# Side-chain swaps in a minibinder against outer membrane lipoprotein Blc

The target was the outer membrane lipoprotein Blc from Salinivirgaceae, possibly a single domain of it.

Target sequence: MYKSLAFSIILSIVFFSCSMPKFNPDTTQAIKSLHVDRYMGKWYEIYRLPMRAEKDLVNVTATYTLRNDNRIDVLNEGYKHHPGGKHKKAKALAWQPNPEIDGALIVRFFGLFKADYLILALDDDYQWAVVSTLSRKYAWVLAREPDISTDLEQKLLDTAQSFNIDTSRFIKTVQQW

Starting binder sequence: MPTEEELDRLFDEMKELLREAAKGNPEARAELQRFVDEHPELMEDFAAAFVDDDDFDFDDFEE

Backbone model:
């Protein structure tokens, strides 16, 4: 009797461990409320933490389009080395896995590679955002315009730093349109 | 923990596999899936693999 119960406990532990999600947006610092339709459209990347996918890219943008099923089509674009360089793109699908935390998204590239997309800070008028992964290994400062004032720039760097983003490693993205 | 050089090599390999999978190569698609299954801790490092405008039909990867 005890051996059968111990076997059931072991099997339950194995299944429980295999089913535990690696992303739990409830433990994030992501904003809780988001008007998704207002977040859609084009965003210019102002700063990024270094990532291989964006190496040597300039004029980096992200365009978000809301689908009829409430998932989000993502189109990331950039140009290699200079504004007239080779056009690069990446497409993804995004969704909000926790309805209690609107600003915590999962983004899946090529049907395969999932990453956290956590909106840590968002302008009241949806003109800028600070975004990162849960690990803070990757982070972005986004704006609706390719240029922002020096005062806003400093405010956004300070805001990113307050969320444990290593802003000393930020790359200021070249935006020349 | 892979080194930066190992990550560079893996990134280049992943981009080539994505190109082959977009052409319909099922072996490339299966190899990508094995990598995802074996290295869940690396997913954020390989997200947003930018590709040339004419290299992919993204609809081949989505539902």
């Amino acid at each position: 009797m005890y051996k059968s119960l111990a076997f059931s406990i072991i099997l339950s532990i194995v299944f429980f461990s295999c089913s535990m999600p690696k992303f739990n947006p409830d433990t994030t610092q992501a904003i809780k409320s988001l008007h998704v339709d207002r977040y859609m459209g084009k965003w210019y990347e102002i700063y990024r933490l270094p990532m291989r996918a964006e190496k040597d890219l300039v004029n980096v943008t992200a365009t978000y389009t809301l689908r009829n099923d409430n998932r989000i089509d993502v189109l990331n674009e950039g140009y290699k080395h200079h504004p007239g360089g080779k056009h690069k793109k990446a497409k993804a699908l995004a969704w909000q896995p926790n309805p209690e935390i609107d600003g915590a998204l999962i983004v899946r590239f090529f049907g395969l590679f999932k990453a956290d997309y956590l909106i840590l800070a968002l302008d009241d008028d949806y003109q800028w955002a600070v975004v990162s992964t849960l690990s803070r290994k990757y982070a972005w400062v986004l704006a609706r315009e390719p240029d922002i004032s020096t005062d806003l720039e400093q405010k956004l760097l300070d805001t990113a730093q307050s969320f444990n983003i290593d802003t000393s490693r930020f790359i200021k993205t070249v935006q020349q349109w | 923990m892979p080194t930066e050089e190992e990550l560079d090599r893996l990134f280049d390999e992943m981009k080539e596999l994505l190109r082959e999978a977009a052409k319909g190569n099922p072996e490339a698609r299966a190899e990508l899936q094995r990598f995802v299954d074996e290295h869940p801790e690396l997913m954020e490092d390989f997200a947003a693999a930018f590709v040339d405008d004419d290299d992919f039909d993204f609809d081949d990867f989505e539902e």

All structures and binding effects described here were computed from models of the complex, not measured.

## F50E

The first swap replaced the binder's loop residue Phe50, which lay against target Ala53, Leu57, Asn76, Glu77 and Lys88 through Ala90. The variant scored below the starting design. Glu50 formed a salt bridge with target Lys80, and the binder shifted. One charge pair probably could not replace the broad packing of an aromatic ring.

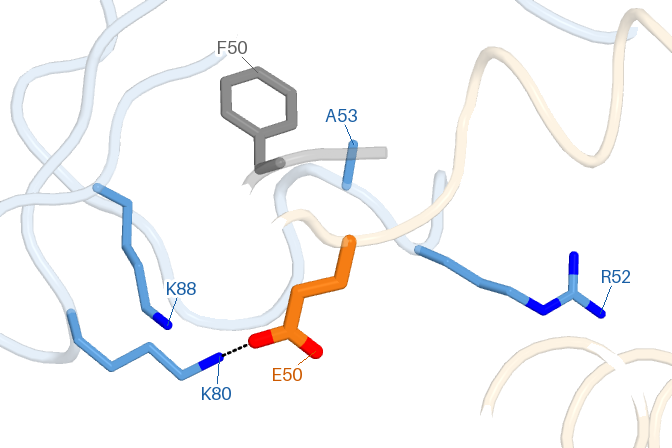
F50E, with the old binder laid onto the new pose, the old side chain gray, the new one orange, and target Arg52, Ala53, Lys80 and Lys88 blue. In every panel, a dashed line is a polar contact in that particular model; the description keeps to bonds found in a majority of the models.

## D45F

Asp45, in the binder's third helix, made a salt bridge with target Lys137 and a hydrogen bond with Tyr138. Swapping it for phenylalanine was predicted to weaken binding. The ring rested against target Arg52 instead, which likely did not repay the loss of two polar contacts.

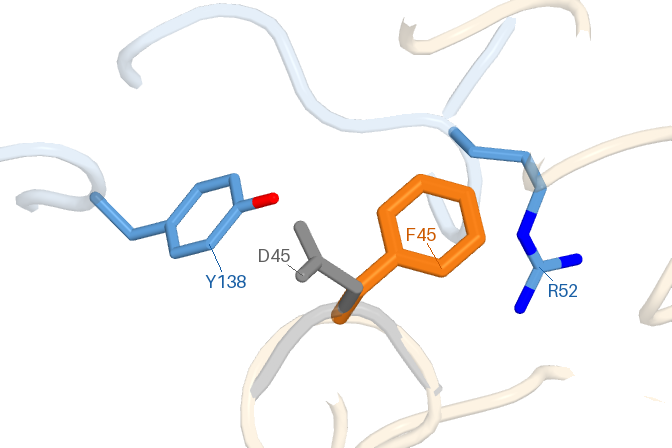
D45F near target Arg52 and Tyr138, with the old binder overlaid on the new pose.

## E44Q/D45G

This variant changed Asp45 together with its helix neighbor Glu44, which hydrogen-bonded to target Ser135 and leaned on Tyr138. The result was a predicted loss. Gln44 found hydrogen bonds to target Asp116, while Gly45 only grazed the surface. Removing two acids near target Lys137 may have hurt, as may glycine's tendency to loosen helices.

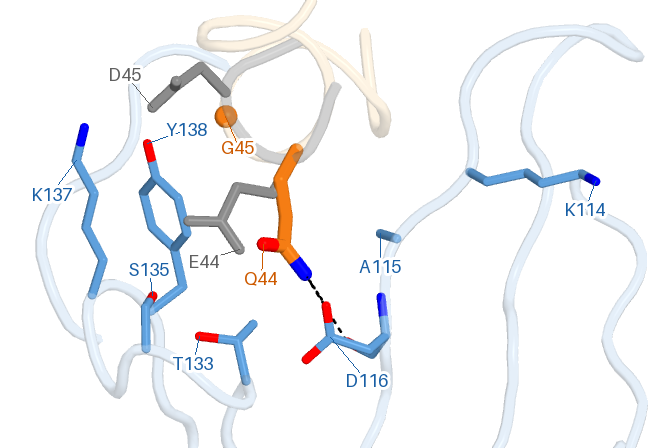
E44Q/D45G among target residues including Asp116, Ser135, Lys137 and Tyr138.

## L18K/E44L

Leu18, in the binder's first helix, touched target Phe110 and Phe113. It became lysine, while Glu44, the partner of target Ser135, became leucine. The pair scored far below the running best, still the starting design.

In a shifted pose, Lys18 kept only target Phe110, and Leu44 met target Phe109, Phe113, Ala115 and Tyr138. Binder Asp45 also lost its salt bridge. The new nonpolar contacts apparently did not compensate, though neither swap could be blamed alone.

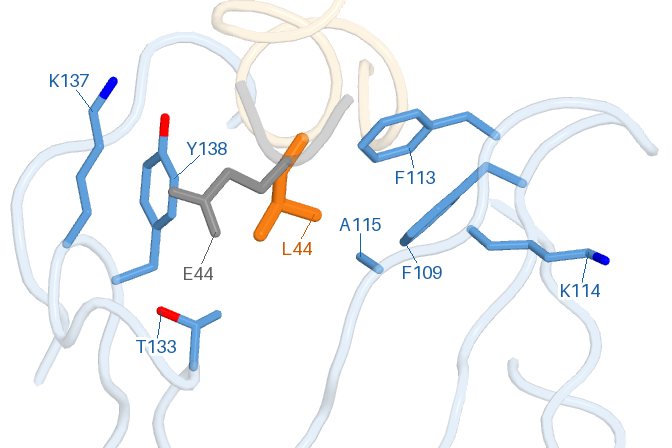
E44L with nearby target residues, including Phe109, Phe113, Ala115 and Tyr138.

## L18R

Binder Leu18, against target Phe110 and Phe113, was next changed to arginine. Predicted binding was about unchanged, and the swap was not kept. Arg18 reached both rings, suggesting that its long side chain could stand in for leucine's packing despite the charge.

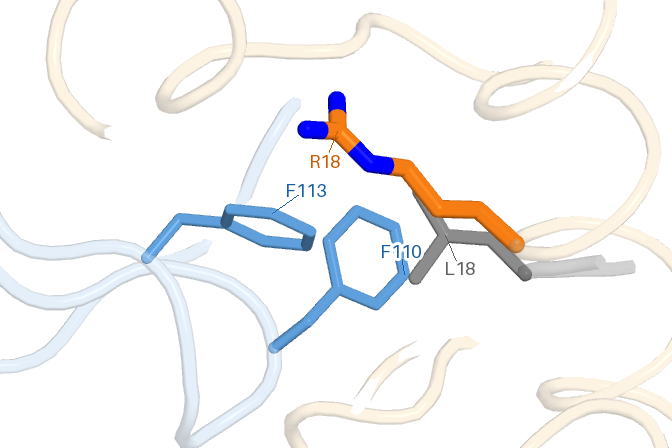
L18R beside target Phe110 and Phe113.

## F11I

Phe11, in the binder's first helix, contacted target Arg52 and Ala53. Isoleucine here gave a predicted gain, and the variant became the running best.

Ile11 touched only target Arg52. Elsewhere, binder Met43, Val51 and Phe61 gained packing against target Lys114, Lys89 and Leu112, respectively, although binder Glu62 lost its salt bridge with target Arg108. The smaller side chain may have let the rest of the binder settle more favorably.

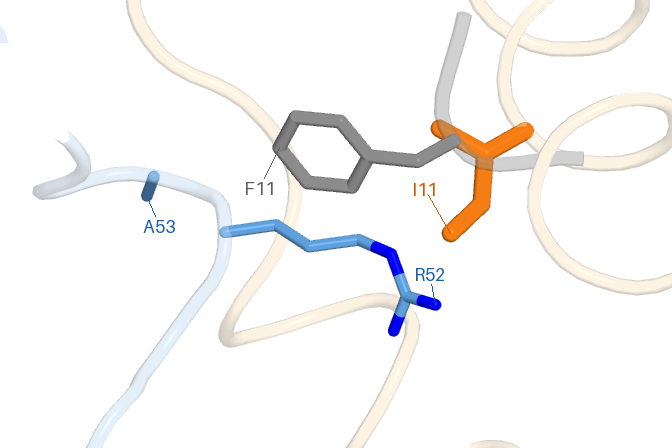
F11I beside target Arg52 and Ala53.

## F50L

In the model carrying F11I, the binder's Phe50 had different partners than at the start, namely target Phe110 and Phe113. Changing it to leucine brought a large predicted loss. Leu50 reached only Phe110, the pose moved, and the binder's first helix lost contacts with target Arg52. Hydrophobicity alone seemed insufficient, perhaps because spanning both target rings took phenylalanine's size and flat face.

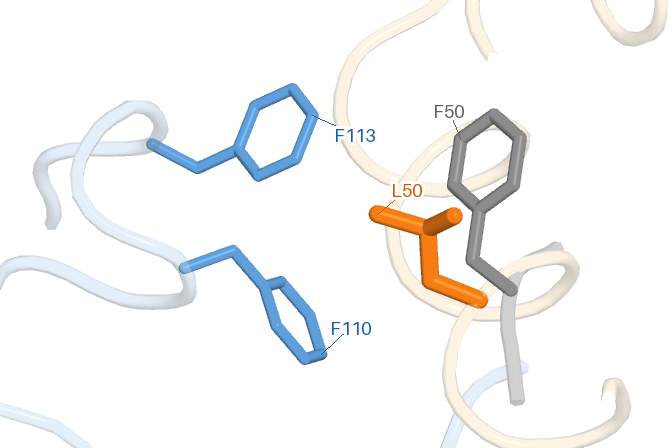
F50L near target Phe110 and Phe113, with the old binder overlaid on the new pose.

## D45F/F58I

These swaps altered binder Asp45, paired with target Lys137 and Tyr138, and the binder's loop residue Phe58, which touched target Phe110. Together they were predicted to weaken binding greatly. The binder moved and Phe45 scarcely reached Tyr138, while Ile58 still met Phe110. D45F had been unfavorable alone in the starting design, so it probably contributed, but the share of F58I was unresolved.

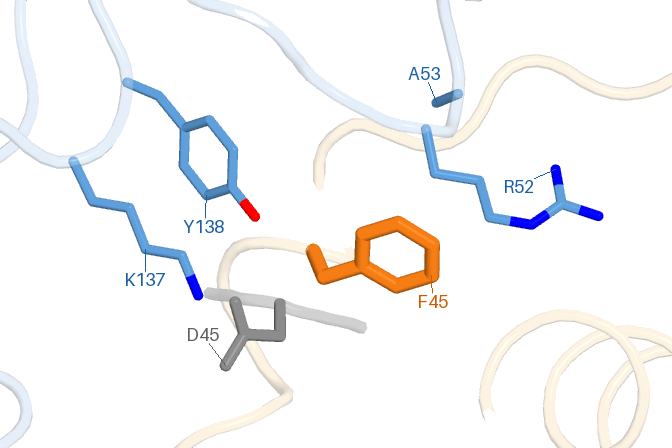
D45F with target Arg52, Ala53, Lys137 and Tyr138.

## P40A/A48K

Both positions lay in the binder's third helix. Pro40 had no lasting target contact, whereas Ala48 nestled against target Met51 and Tyr138 and made backbone-to-backbone hydrogen bonds with Arg52 and Ala53. The variant scored far below the running best.

Lys48 contacted target Met51 and Trp140, and the binder's loop lost contacts with target Lys88 and Lys89. A long, charged side chain may have fitted poorly where the backbones approached so closely, although P40A could also have mattered.

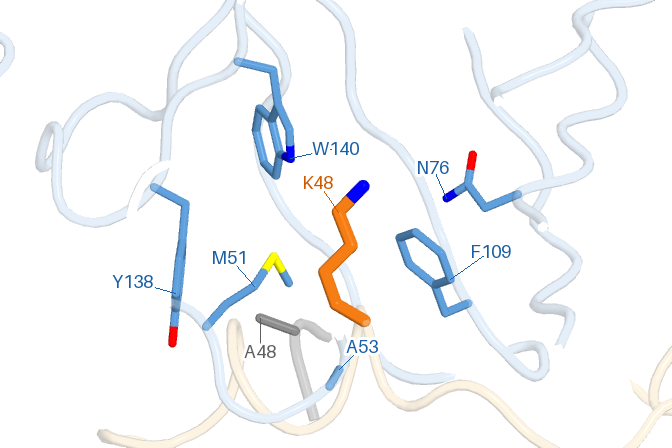
A48K among target residues including Met51, Ala53, Tyr138 and Trp140.

## L18Y

Tyrosine was tried in place of binder Leu18, which spanned target Phe110 and Phe113. A large predicted loss followed. Tyr18 lay against target Leu112 in an altered pose, and the binder's first helix lost contacts with target Arg52. Since flexible arginine had been tolerated, the rigid ring's shape was a likelier problem than size alone.

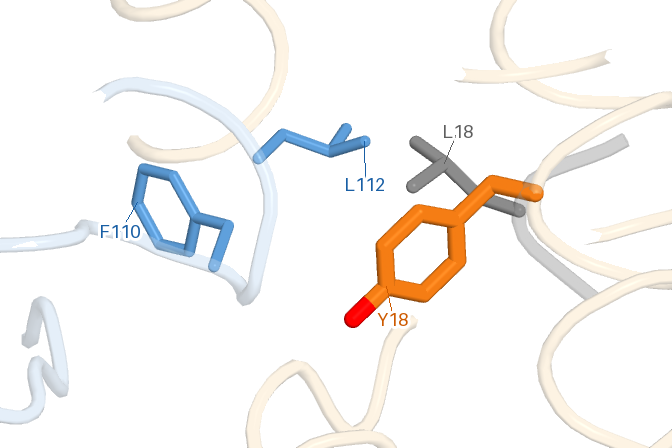
L18Y near target Phe110 and Leu112, with the old binder overlaid on the new pose.

## F61L

Phe61, near the binder's C terminus, touched target Phe110 and Leu112. With leucine there, the variant scored about level with the running best, which was retained. Leu61 kept only the Phe110 contact, so neither the ring nor its reach to Leu112 appeared essential.

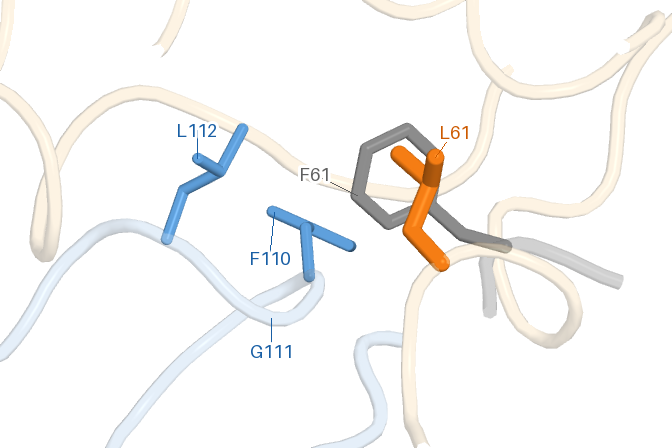
F61L beside target Phe110, Gly111 and Leu112.

## P40N

Binder Pro40, which had no consistent partner on the target, was changed to asparagine. This was predicted to weaken binding. Asn40 also lacked a stable contact, while binder Arg29 and Met43 lost their packing against target Leu112 and Lys114, respectively. Direct contacts did not explain the result, but proline may have helped position the third helix.

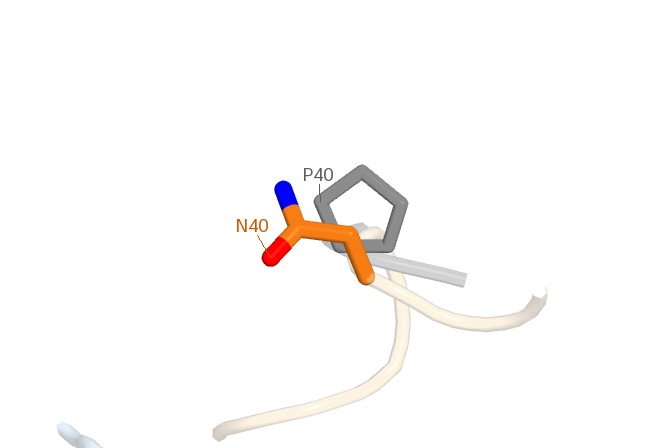
P40N, with the old binder overlaid on the new pose and no target residue near enough to draw.

## A47F/A49K

Ala47, in the binder's third helix, sat against target Phe109 and Phe113, and Ala49 in the following loop brushed target Arg52 and Ala53. Enlarging both produced a large predicted loss.

Phe47 touched target Met51, Ala53, Phe109, Phe110 and Phe113, while Lys49 found no regular partner. The pose changed, and the binder's first helix lost contacts with target Arg52. The added bulk may have displaced the binder, though the two swaps were not tested separately.

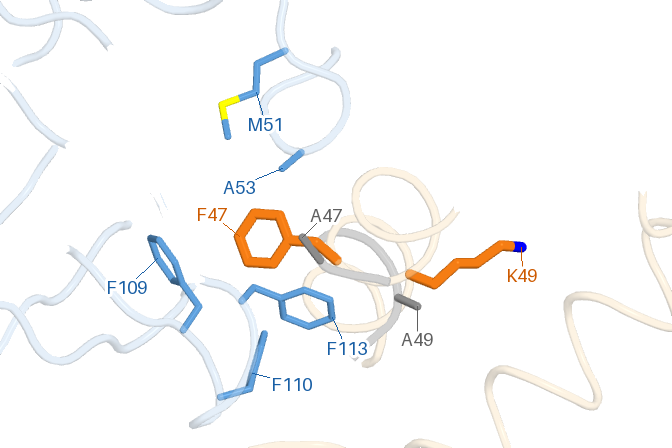
A47F/A49K near target Met51, Ala53, Phe109, Phe110 and Phe113, with the old binder overlaid on the new pose.

## R29Y/F58Y

Arg29, in the binder's second helix, lay against target Leu112, and binder Phe58 touched target Phe110. With tyrosine at both positions, the variant scored above the running best and replaced it.

Tyr29 kept the Leu112 contact, Tyr58 lay on the target strand at Lys91 and Ala92, and binder Glu62 regained its salt bridge with target Arg108. A ring may have suited Leu112 better than arginine did, or the loop may have been better seated. Neither swap could be credited alone.

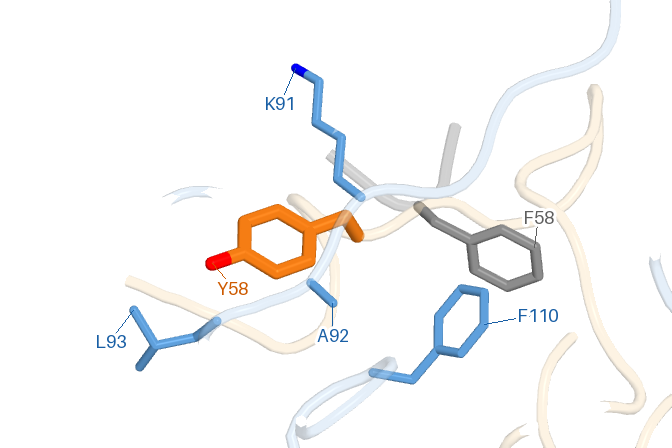
F58Y with target Lys91, Ala92, Leu93 and Phe110.

## Y58V

The binder's new Tyr58, on target Lys91 and Ala92, was swapped for valine. The outcome was a predicted loss. Val58 touched the same residues, but binder Glu62 no longer packed against target Gly111. The shorter side chain plausibly covered the strand less fully.

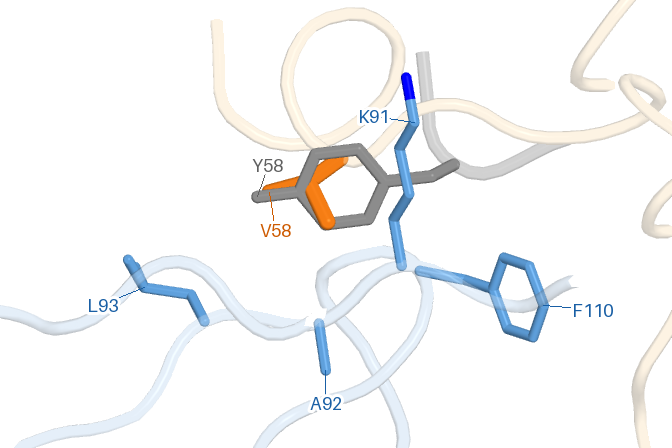
Y58V with target Lys91, Ala92, Leu93 and Phe110.

## M14A/A22L

This variant shortened Met14, which contacted target Phe113, and enlarged Ala22, which had no persistent contact. Both sat in the binder's first helix. It scored below the running best.

Ala14 no longer held Phe113, Leu22 reached target Phe110, and in the shifted pose binder Leu18 also lost Phe113. Poorer packing between this helix and Phe113 was a possible cause, with either swap potentially involved.

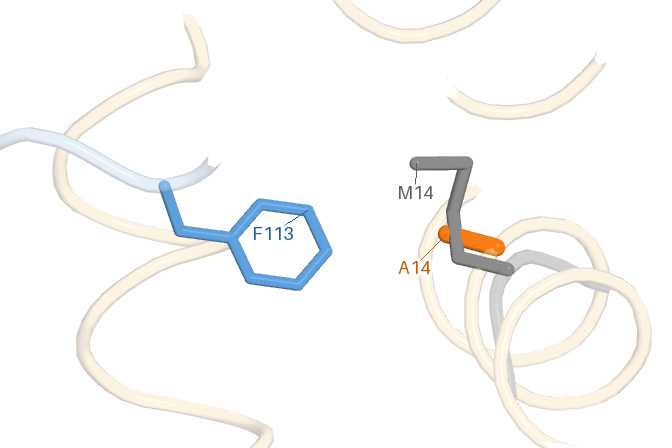
M14A beside target Phe113.

## I11F

Binder Ile11, resting on target Arg52, was returned to phenylalanine with both new tyrosines in place. The reversal was predicted to weaken binding sharply. Phe11 again touched target Arg52 and Ala53, while binder Glu44 lost hydrogen bonds to target Thr133 and the Leu134 backbone. This supported the inference that a ring at position 11 disturbed the fit elsewhere.

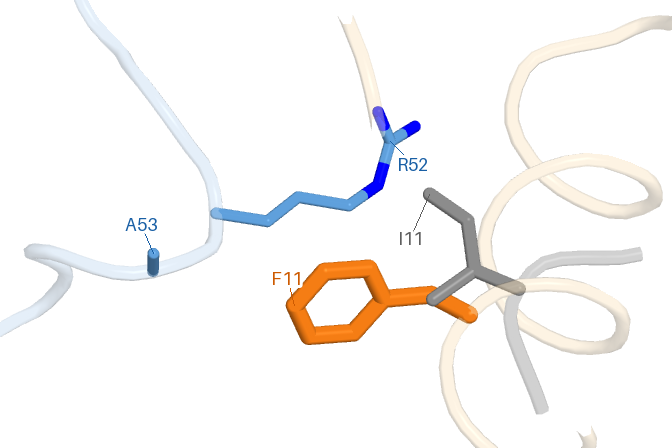
I11F beside target Arg52 and Ala53.

## E62I

Glu62, in the binder's tail, formed a salt bridge with target Arg108 and a hydrogen bond to the Gly111 backbone. Isoleucine in its place gave a predicted loss. Ile62 made no lasting contact, and binder Leu18 and Phe56 lost their packing against target Phe110. The carboxylate had probably tethered the tail beside the hydrophobic patch.

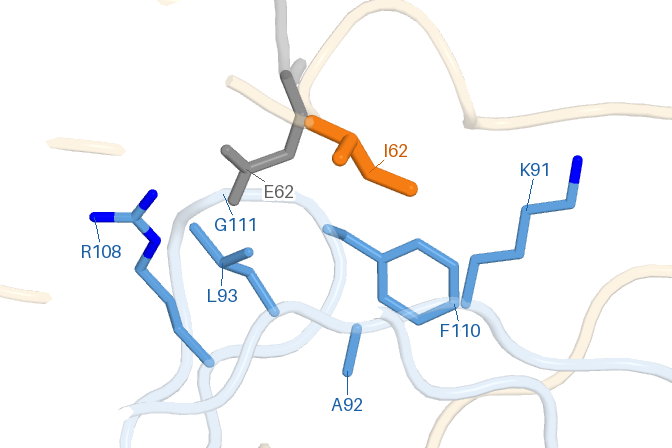
E62I among target residues including Lys91, Arg108, Phe110 and Gly111.

## F46Y

Phe46, in the binder's third helix, lay against target Phe113. The tyrosine variant scored below the running best. Tyr46 kept that contact, but binder Glu44 lost hydrogen bonds to the target backbone at Leu134 and Ser135 and came near the like-charged Asp116. Accommodating the hydroxyl may have nudged the helix.

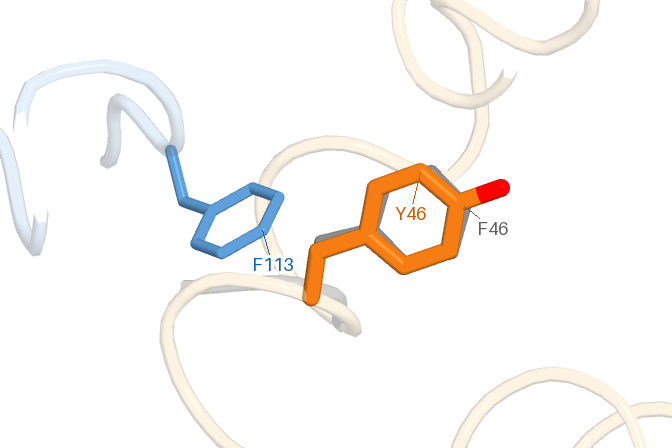
F46Y beside target Phe113.

## The overall best: F11I/R29Y/F58Y

The best design carried F11I/R29Y/F58Y. It scored far above the starting design, and its interface was predicted with confidence.

Final binder sequence: MPTEEELDRLIDEMKELLREAAKGNPEAYAELQRFVDEHPELMEDFAAAFVDDDDFDYDDFEE

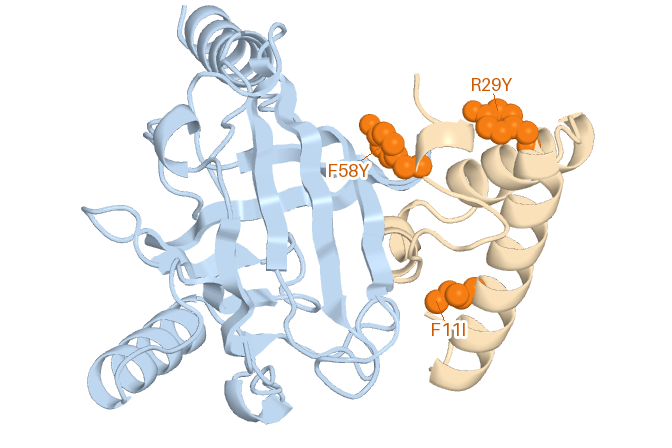
The final complex, with the target pale blue, the binder pale orange and the side chains changed by F11I/R29Y/F58Y as orange spheres.

## What the predictions favored

The predictions favored hydrophobic cover over target Phe109, Phe110, Leu112 and Phe113, supplied by binder residues including Met14, Leu18, Tyr29, Phe46 and Phe50. Phenylalanine was preferred at binder positions 46 and 50. Position 18 accepted leucine or arginine, each able to reach both target Phe110 and Phe113, and position 61 accepted phenylalanine or leucine.

Around this patch, the models favored acids facing the target's basic and polar groups. Binder Asp8 paired with target Arg52, binder Asp45 with target Lys137 and Tyr138, and binder Glu62 with target Arg108. Binder Glu44 hydrogen-bonded to the target loop from Thr133 to Ser135.

The best modelled fit came with isoleucine at binder position 11, proline at 40, tyrosine at 58 and alanines at 47 to 49, although those alanines were changed only in paired swaps. The changes to avoid were rings at 11 or 18, nonpolar replacements for the acids at 45 or 62, and probably extra bulk at 47 to 49, where new local contacts came with losses elsewhere in the interface.